# A nanobody against a bacterial four helix bundle protein

This site on a bacterial four helix bundle protein mixes aromatic rings and small aliphatic groups with scattered charges. A binder must cover the uneven nonpolar surface without leaving buried polar groups unpaired. Nothing here was measured: structures and binding effects alike are computational predictions.

Target sequence: MNEQFFLPLFQSVDSTSLKKQRDNFYRLAIRYTVTRAQWNFLSVEEKIESNDARTRLHNTLIDSLNILARNMSKAGEPVDWRKTLGDDRKVIGDFACYVTAWLGIRQR

Starting nanobody: QVQLVESGGGLVQPGGSLRLSCVASGFTISSSRNLVIGWFRQAPGKEREGLSLIFIGFGGLTSYSDSVKGRFTISRDNAKNTVYLQMNSLKPEDTAVYYCVAARVIGGLPVSYWGQGTQVTVSS

Numbering is sequential along each chain, and residues belong to the nanobody unless marked as the target's. Each design alters the parent, the best sequence so far.

1. V36→N and G57→D. In CDR1, V36 rests on target Y98 and I105, while G57 in CDR2 grazes target Y98. Predicted binding is reduced. The pose shifts and D57 hydrogen-bonds to target Y98, but N36 loses target I105, suggesting a cost in nonpolar packing.

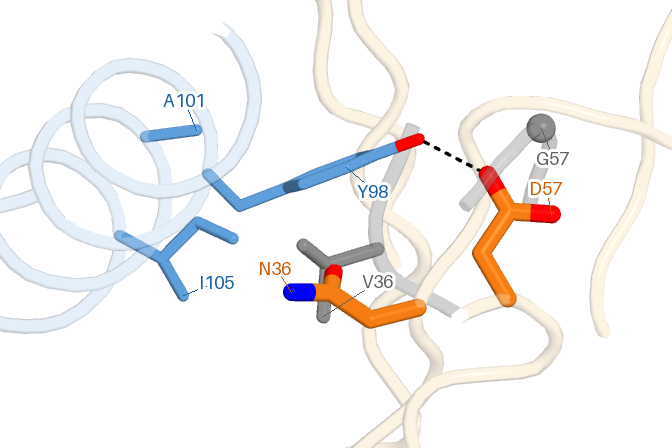
V36→N and G57→D near target Y98, A101 and I105, with old side chains gray, new ones orange and target residues blue. Dashes in these pictures mark polar contacts in a single prediction; the text goes by what most predictions agree on, which may be fewer bonds.

2. R33→K and S112→I. R33 in CDR1 forms a salt bridge with target D94, near target R36 and K90; S112 in CDR3 skims target G104 and I105. The pair is predicted to be harmful. In a shifted pose, I112 meets target I105, apparently too little to repay the lost salt bridge.

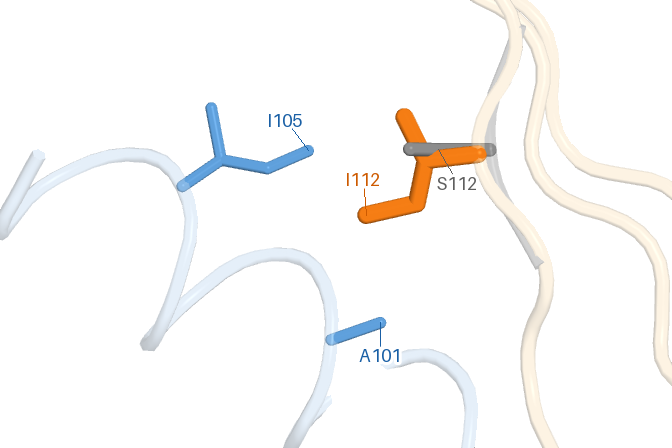
S112→I near target A101 and I105, with the parent overlaid on the new pose.

3. F55→M and I56→V. In CDR2, F55 lies against target Y98, to which the I56 backbone hydrogen-bonds. Predicted binding is improved, and this design becomes the parent. V56 keeps the bond, while M55 reaches both target F95 and Y98. Flexible methionine may fit these rings better, though neither swap is tested alone.

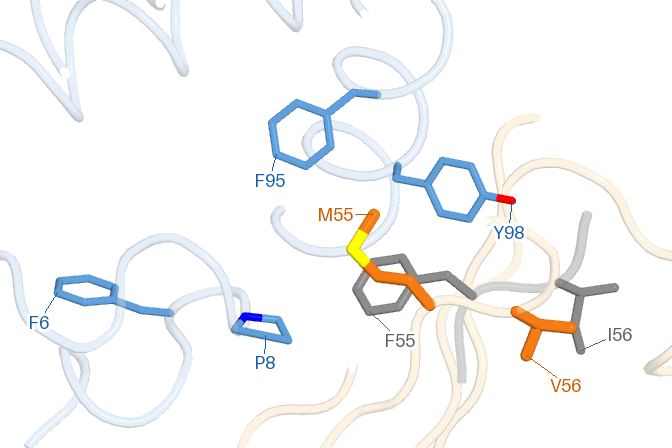
F55→M and I56→V with target F6, P8, F95 and Y98.

4. R33→Y and G107→W. In the new parent, R33 brushes target Y98, and G107 in CDR3 brushes target A37. The predicted effect is negative. W107 reaches target F41, but Y33 finds no steady partner and N34 stops packing against target Y98, perhaps trading central contact for peripheral.

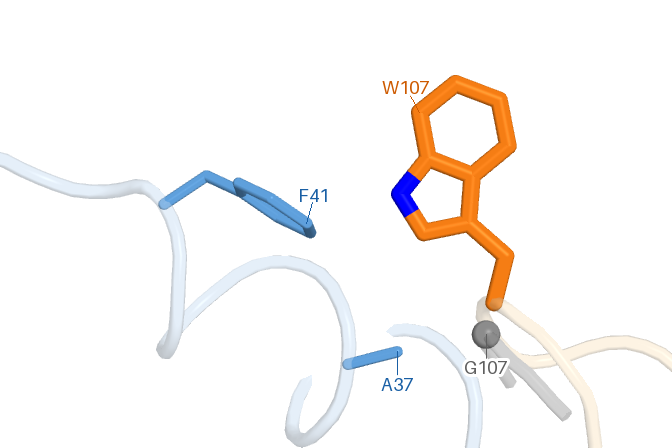
G107→W beside target A37 and F41.

5. L61→N and A103→F. L61 in CDR2 touches target T84; A103 in CDR3 sits against target A101 and I105. The swaps are expected to reduce affinity greatly. No reliable pose emerges, so crowding by the phenyl ring is only a conjecture.

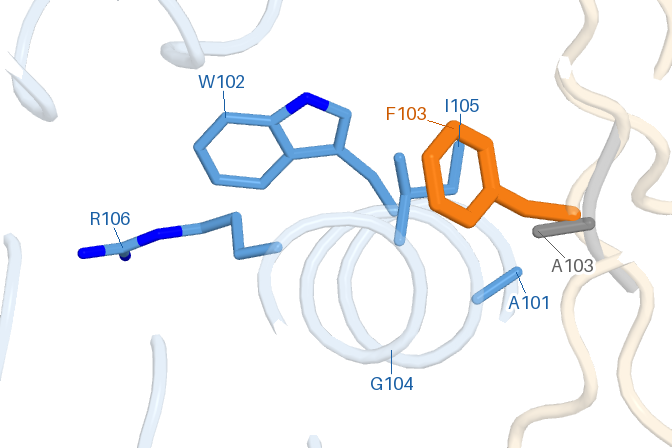
A103→F overlaid on the parent's pose, near target A101, W102 and I105.

6. T62→E and V105→Y. T62 in CDR2 has no steady contact, whereas V105 in CDR3 nestles among target T33, T100 and A101. Predicted binding is sharply reduced. The complex cannot be modelled confidently; tyrosine may be too large for this niche.

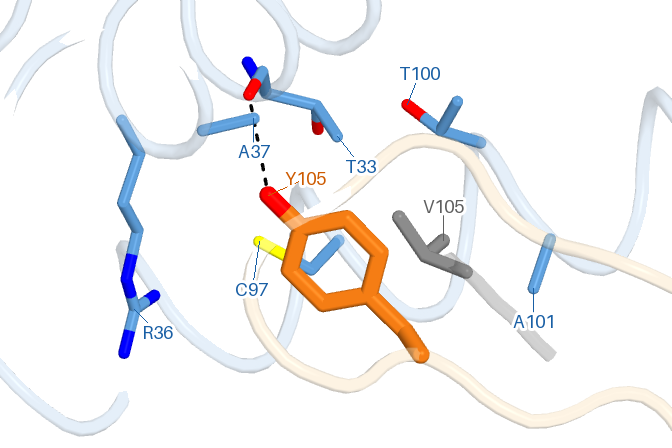
V105→Y among target T33, C97, T100 and A101.

7. F58→I and V101→E. F58 in CDR2 covers target L85, V91, F95 and Y98; V101 in CDR3 touches target I105. The design is predicted to be harmful to binding. E101 gains a salt bridge with target R108, but I58 loses target L85 and V91, and that lost burial may matter more.

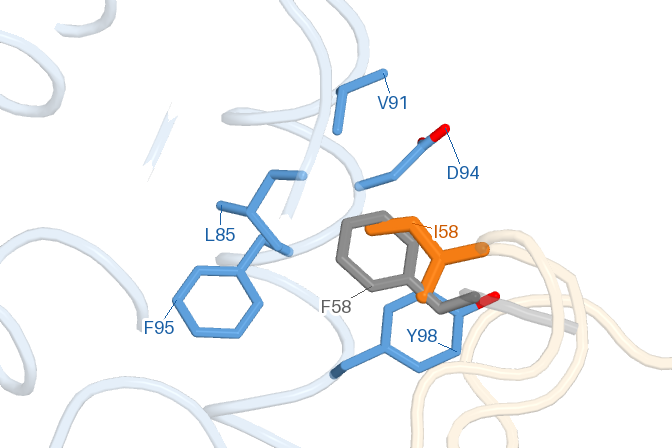
F58→I with target L85, V91, F95 and Y98.

8. G57→R and V105→A. G57 grazes target Y98, and V105 contacts target T33, T100 and A101. The predicted effect is negative. R57 engages target Y98, but A105 retains only target T100, probably leaving the niche underfilled.

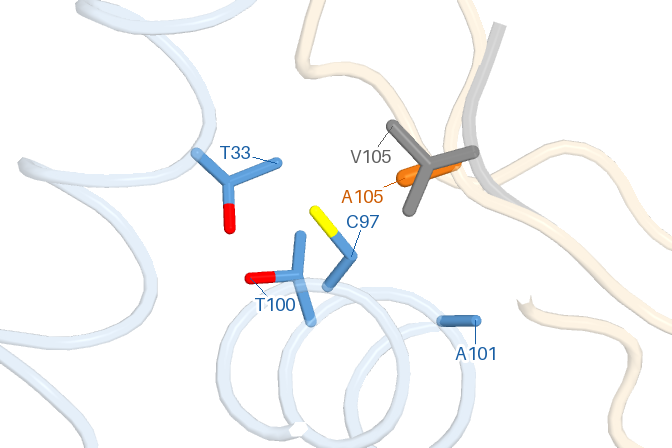
V105→A near target T33, C97, T100 and A101.

9. R33→H and T62→L. R33 lightly touches target Y98, and T62 lacks a steady partner. These swaps are expected to reduce affinity. H33 holds nothing steadily and L62 only skims target E3. The cost may lie next door, where S63 loses target P8 and Y64 its backbone hydrogen bond to target Q11.

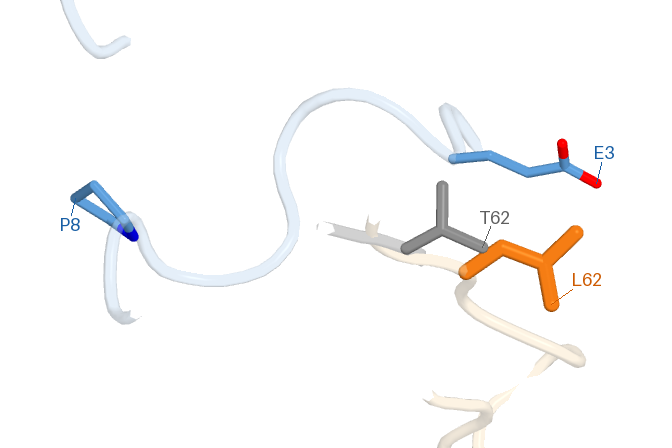
T62→L beside target E3 and P8.

10. L35→M and L53→Y. L35 in CDR1 brushes target Y98; L53 in CDR2 leans on target W102. Predicted binding is reduced. M35 makes the same faint contact and Y53 adds target F5 and I105, so the contacts do not explain the result.

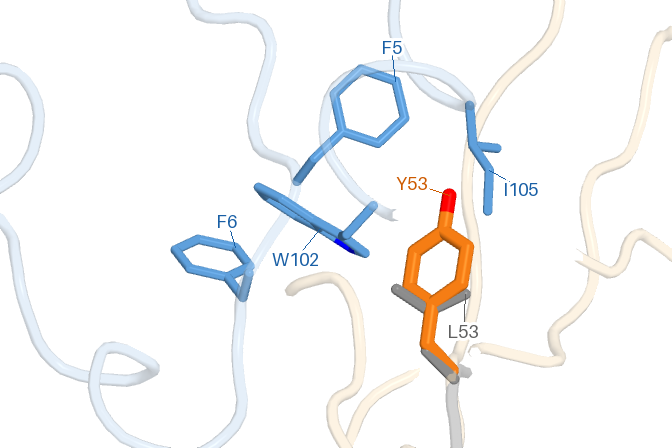
L53→Y with target F5, F6, W102 and I105.

11. F58→Y and G107→P. F58 lies against target L85, V91, F95 and Y98, while G107 grazes target A37. The predicted effect is strongly negative. No dependable pose is found. A hydroxyl in a nonpolar patch could be responsible, as could proline's restriction of the loop.

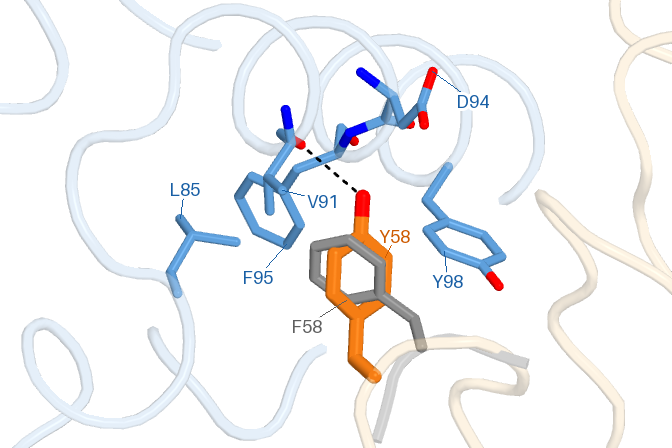
F58→Y near target L85, V91, D94, F95 and Y98.

12. N34→F and A103→L. N34 in CDR1 hydrogen-bonds to target D94, has a backbone hydrogen bond with target Y98, and touches target C97. A103 faces target A101 and I105. The pair is predicted to be very harmful. The pose is uncertain; lost hydrogen bonding and added bulk are both plausible causes.

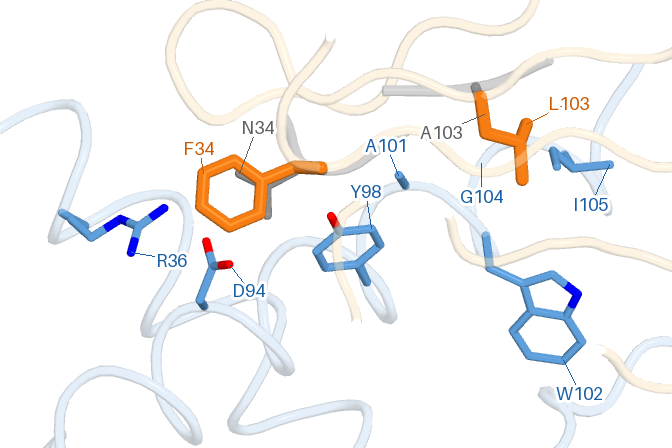
N34→F and A103→L overlaid on the parent's pose, near target D94, Y98, A101 and I105.

13. G57→L and V105→Y. G57 skims target Y98, and V105 sits among target T33, T100 and A101. Predicted binding is greatly reduced, with no trustworthy pose. The echo of design 6 casts suspicion on tyrosine without isolating it.

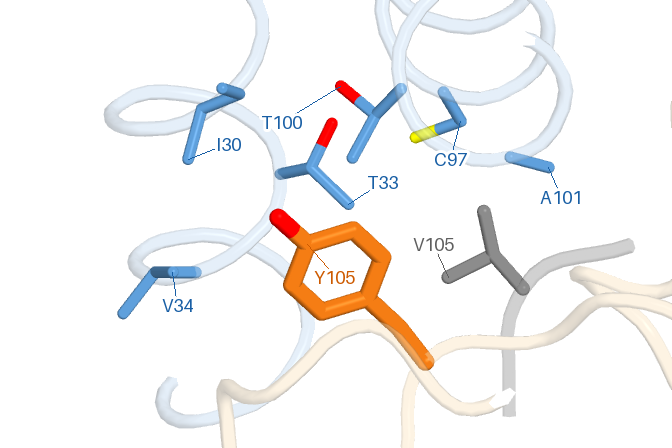
V105→Y with target I30, T33, V34, T100 and A101.

14. N34→T and V56→I. N34 engages target D94, C97 and Y98, and the V56 backbone bonds to target Y98. A large loss of affinity is expected. The binder cannot be placed confidently. Since the starting design accommodates I56, threonine is the likelier cause, perhaps being too short to replace the amide.

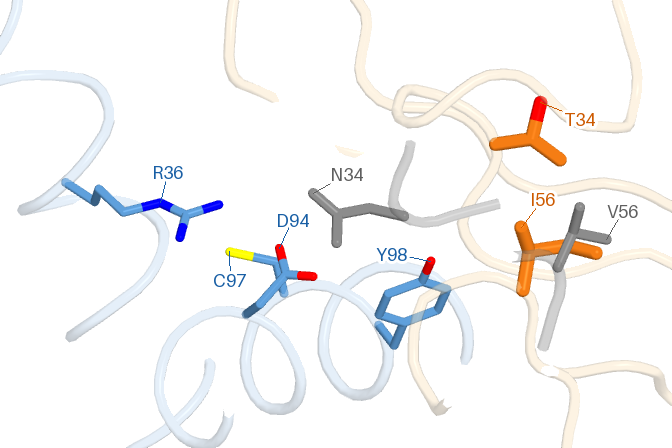
N34→T and V56→I overlaid on the parent's pose, near target D94, C97 and Y98.

15. N34→Y and L53→Y. N34 hydrogen-bonds to target D94 and Y98; L53 touches target W102. The predicted effect is negative. The pose shifts, Y34 bonds instead to the backbone of target V91, and Y53 exchanges target W102 for target I105. M55 loses target F95, suggesting that the rings displace useful packing.

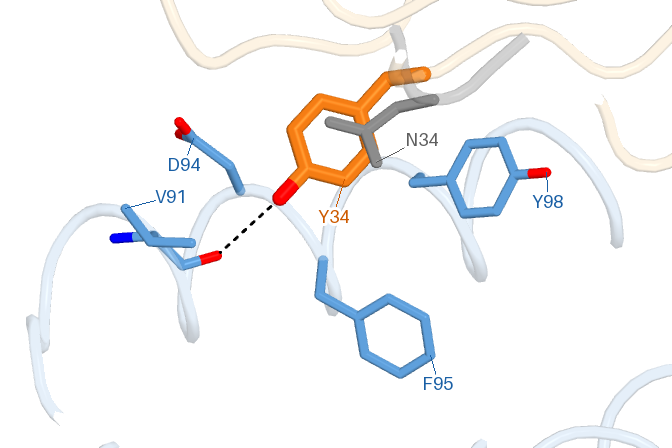
N34→Y near target V91, D94, F95 and Y98, with the parent overlaid on the new pose.

16. N34→Q and L35→D. N34 contacts target D94, C97 and Y98, while L35 just reaches target Y98. Predicted binding is severely reduced. In a shifted pose, Q34 keeps only the bond to target D94, and M55 and V56 also lose target Y98. The longer amide or the new charge may unsettle CDR1.

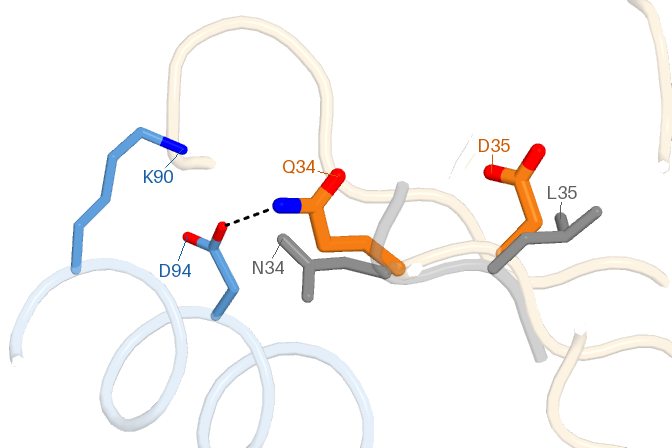
N34→Q and L35→D near target K90 and D94, with the parent overlaid on the new pose.

17. V56→M and V105→I. The V56 backbone bonds to target Y98; V105 touches target T33, T100 and A101. The swaps are expected to enhance affinity, and both pass into the parent. M56 only grazes target Y98, but binder I105 adds target C97 to valine's contacts. One extra carbon plausibly fills the niche better, although M56 may contribute.

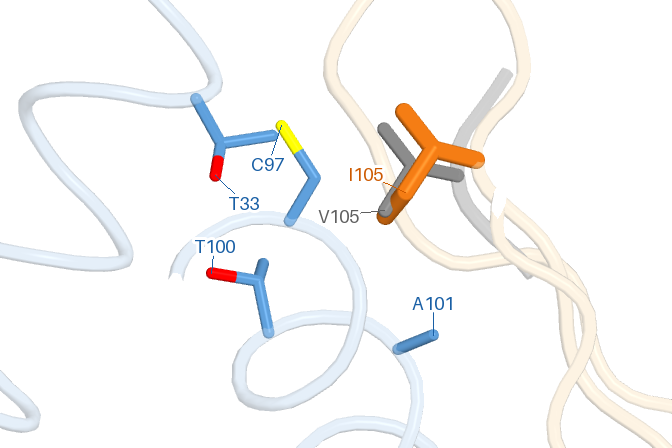
V105→I among target T33, C97, T100 and A101.

18. L53→M and A103→V. L53 now rests on target F6, P8 and W102, and A103 on target A101 and I105. The pair is predicted to be harmful. M53 keeps leucine's partners, while V103 touches target Y98, A101 and W102. The pose shifts and R33 loses its salt bridge with target D94, possibly because valine needs more room.

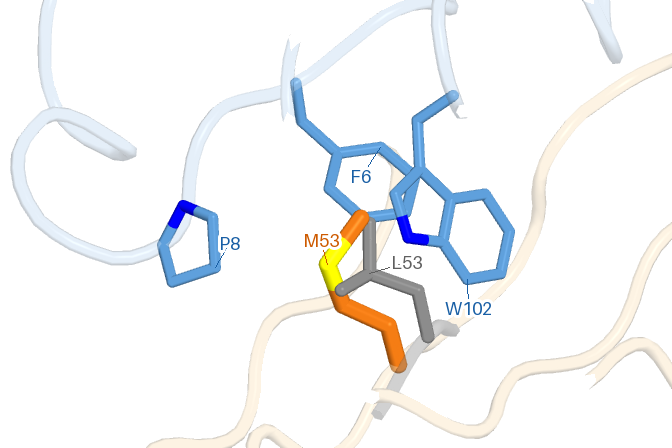
L53→M beside target F6, P8 and W102.

The best overall is design 17: QVQLVESGGGLVQPGGSLRLSCVASGFTISSSRNLVIGWFRQAPGKEREGLSLIMMGFGGLTSYSDSVKGRFTISRDNAKNTVYLQMNSLKPEDTAVYYCVAARIIGGLPVSYWGQGTQVTVSS

It differs from the start by F55→M, I56→M and V105→I. Its predicted binding is greatly improved, and its interface is modelled with moderate confidence.

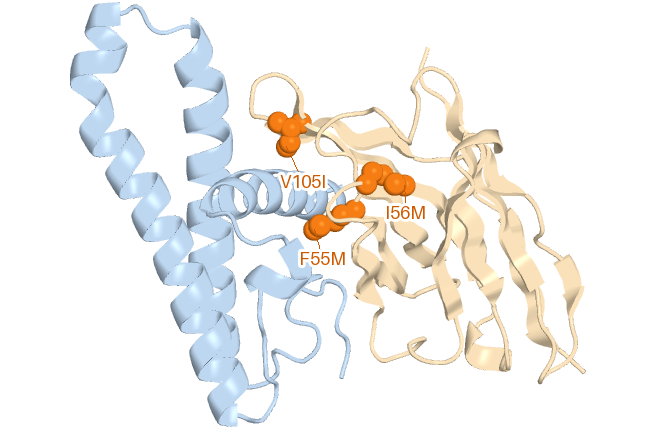
The final complex, with the target pale blue, the binder pale orange and side chains that differ from the start as orange spheres.

The predictions favor a binder that surrounds target Y98 with nonpolar side chains: valine at 36, methionine at 55 and phenylalanine at 58, the last two also covering target F95. L53 and framework F40 extend this surface over target W102. In CDR3, they favor a medium aliphatic residue at 105, with isoleucine in the best design, and a small alanine at 103.

Among polar features, the predictions favor keeping N34, R33 within reach of target D94, and the hydrogen bonds from S63 and Y64 to target Q11. They disfavor extra bulk at 103, tyrosine at 53 or 105, alanine at 105, and the replacements tried at 34, 57 and 58. Because every swap comes paired, these preferences are inferences, but together they suggest refining the fit of existing contacts before reaching for new ones.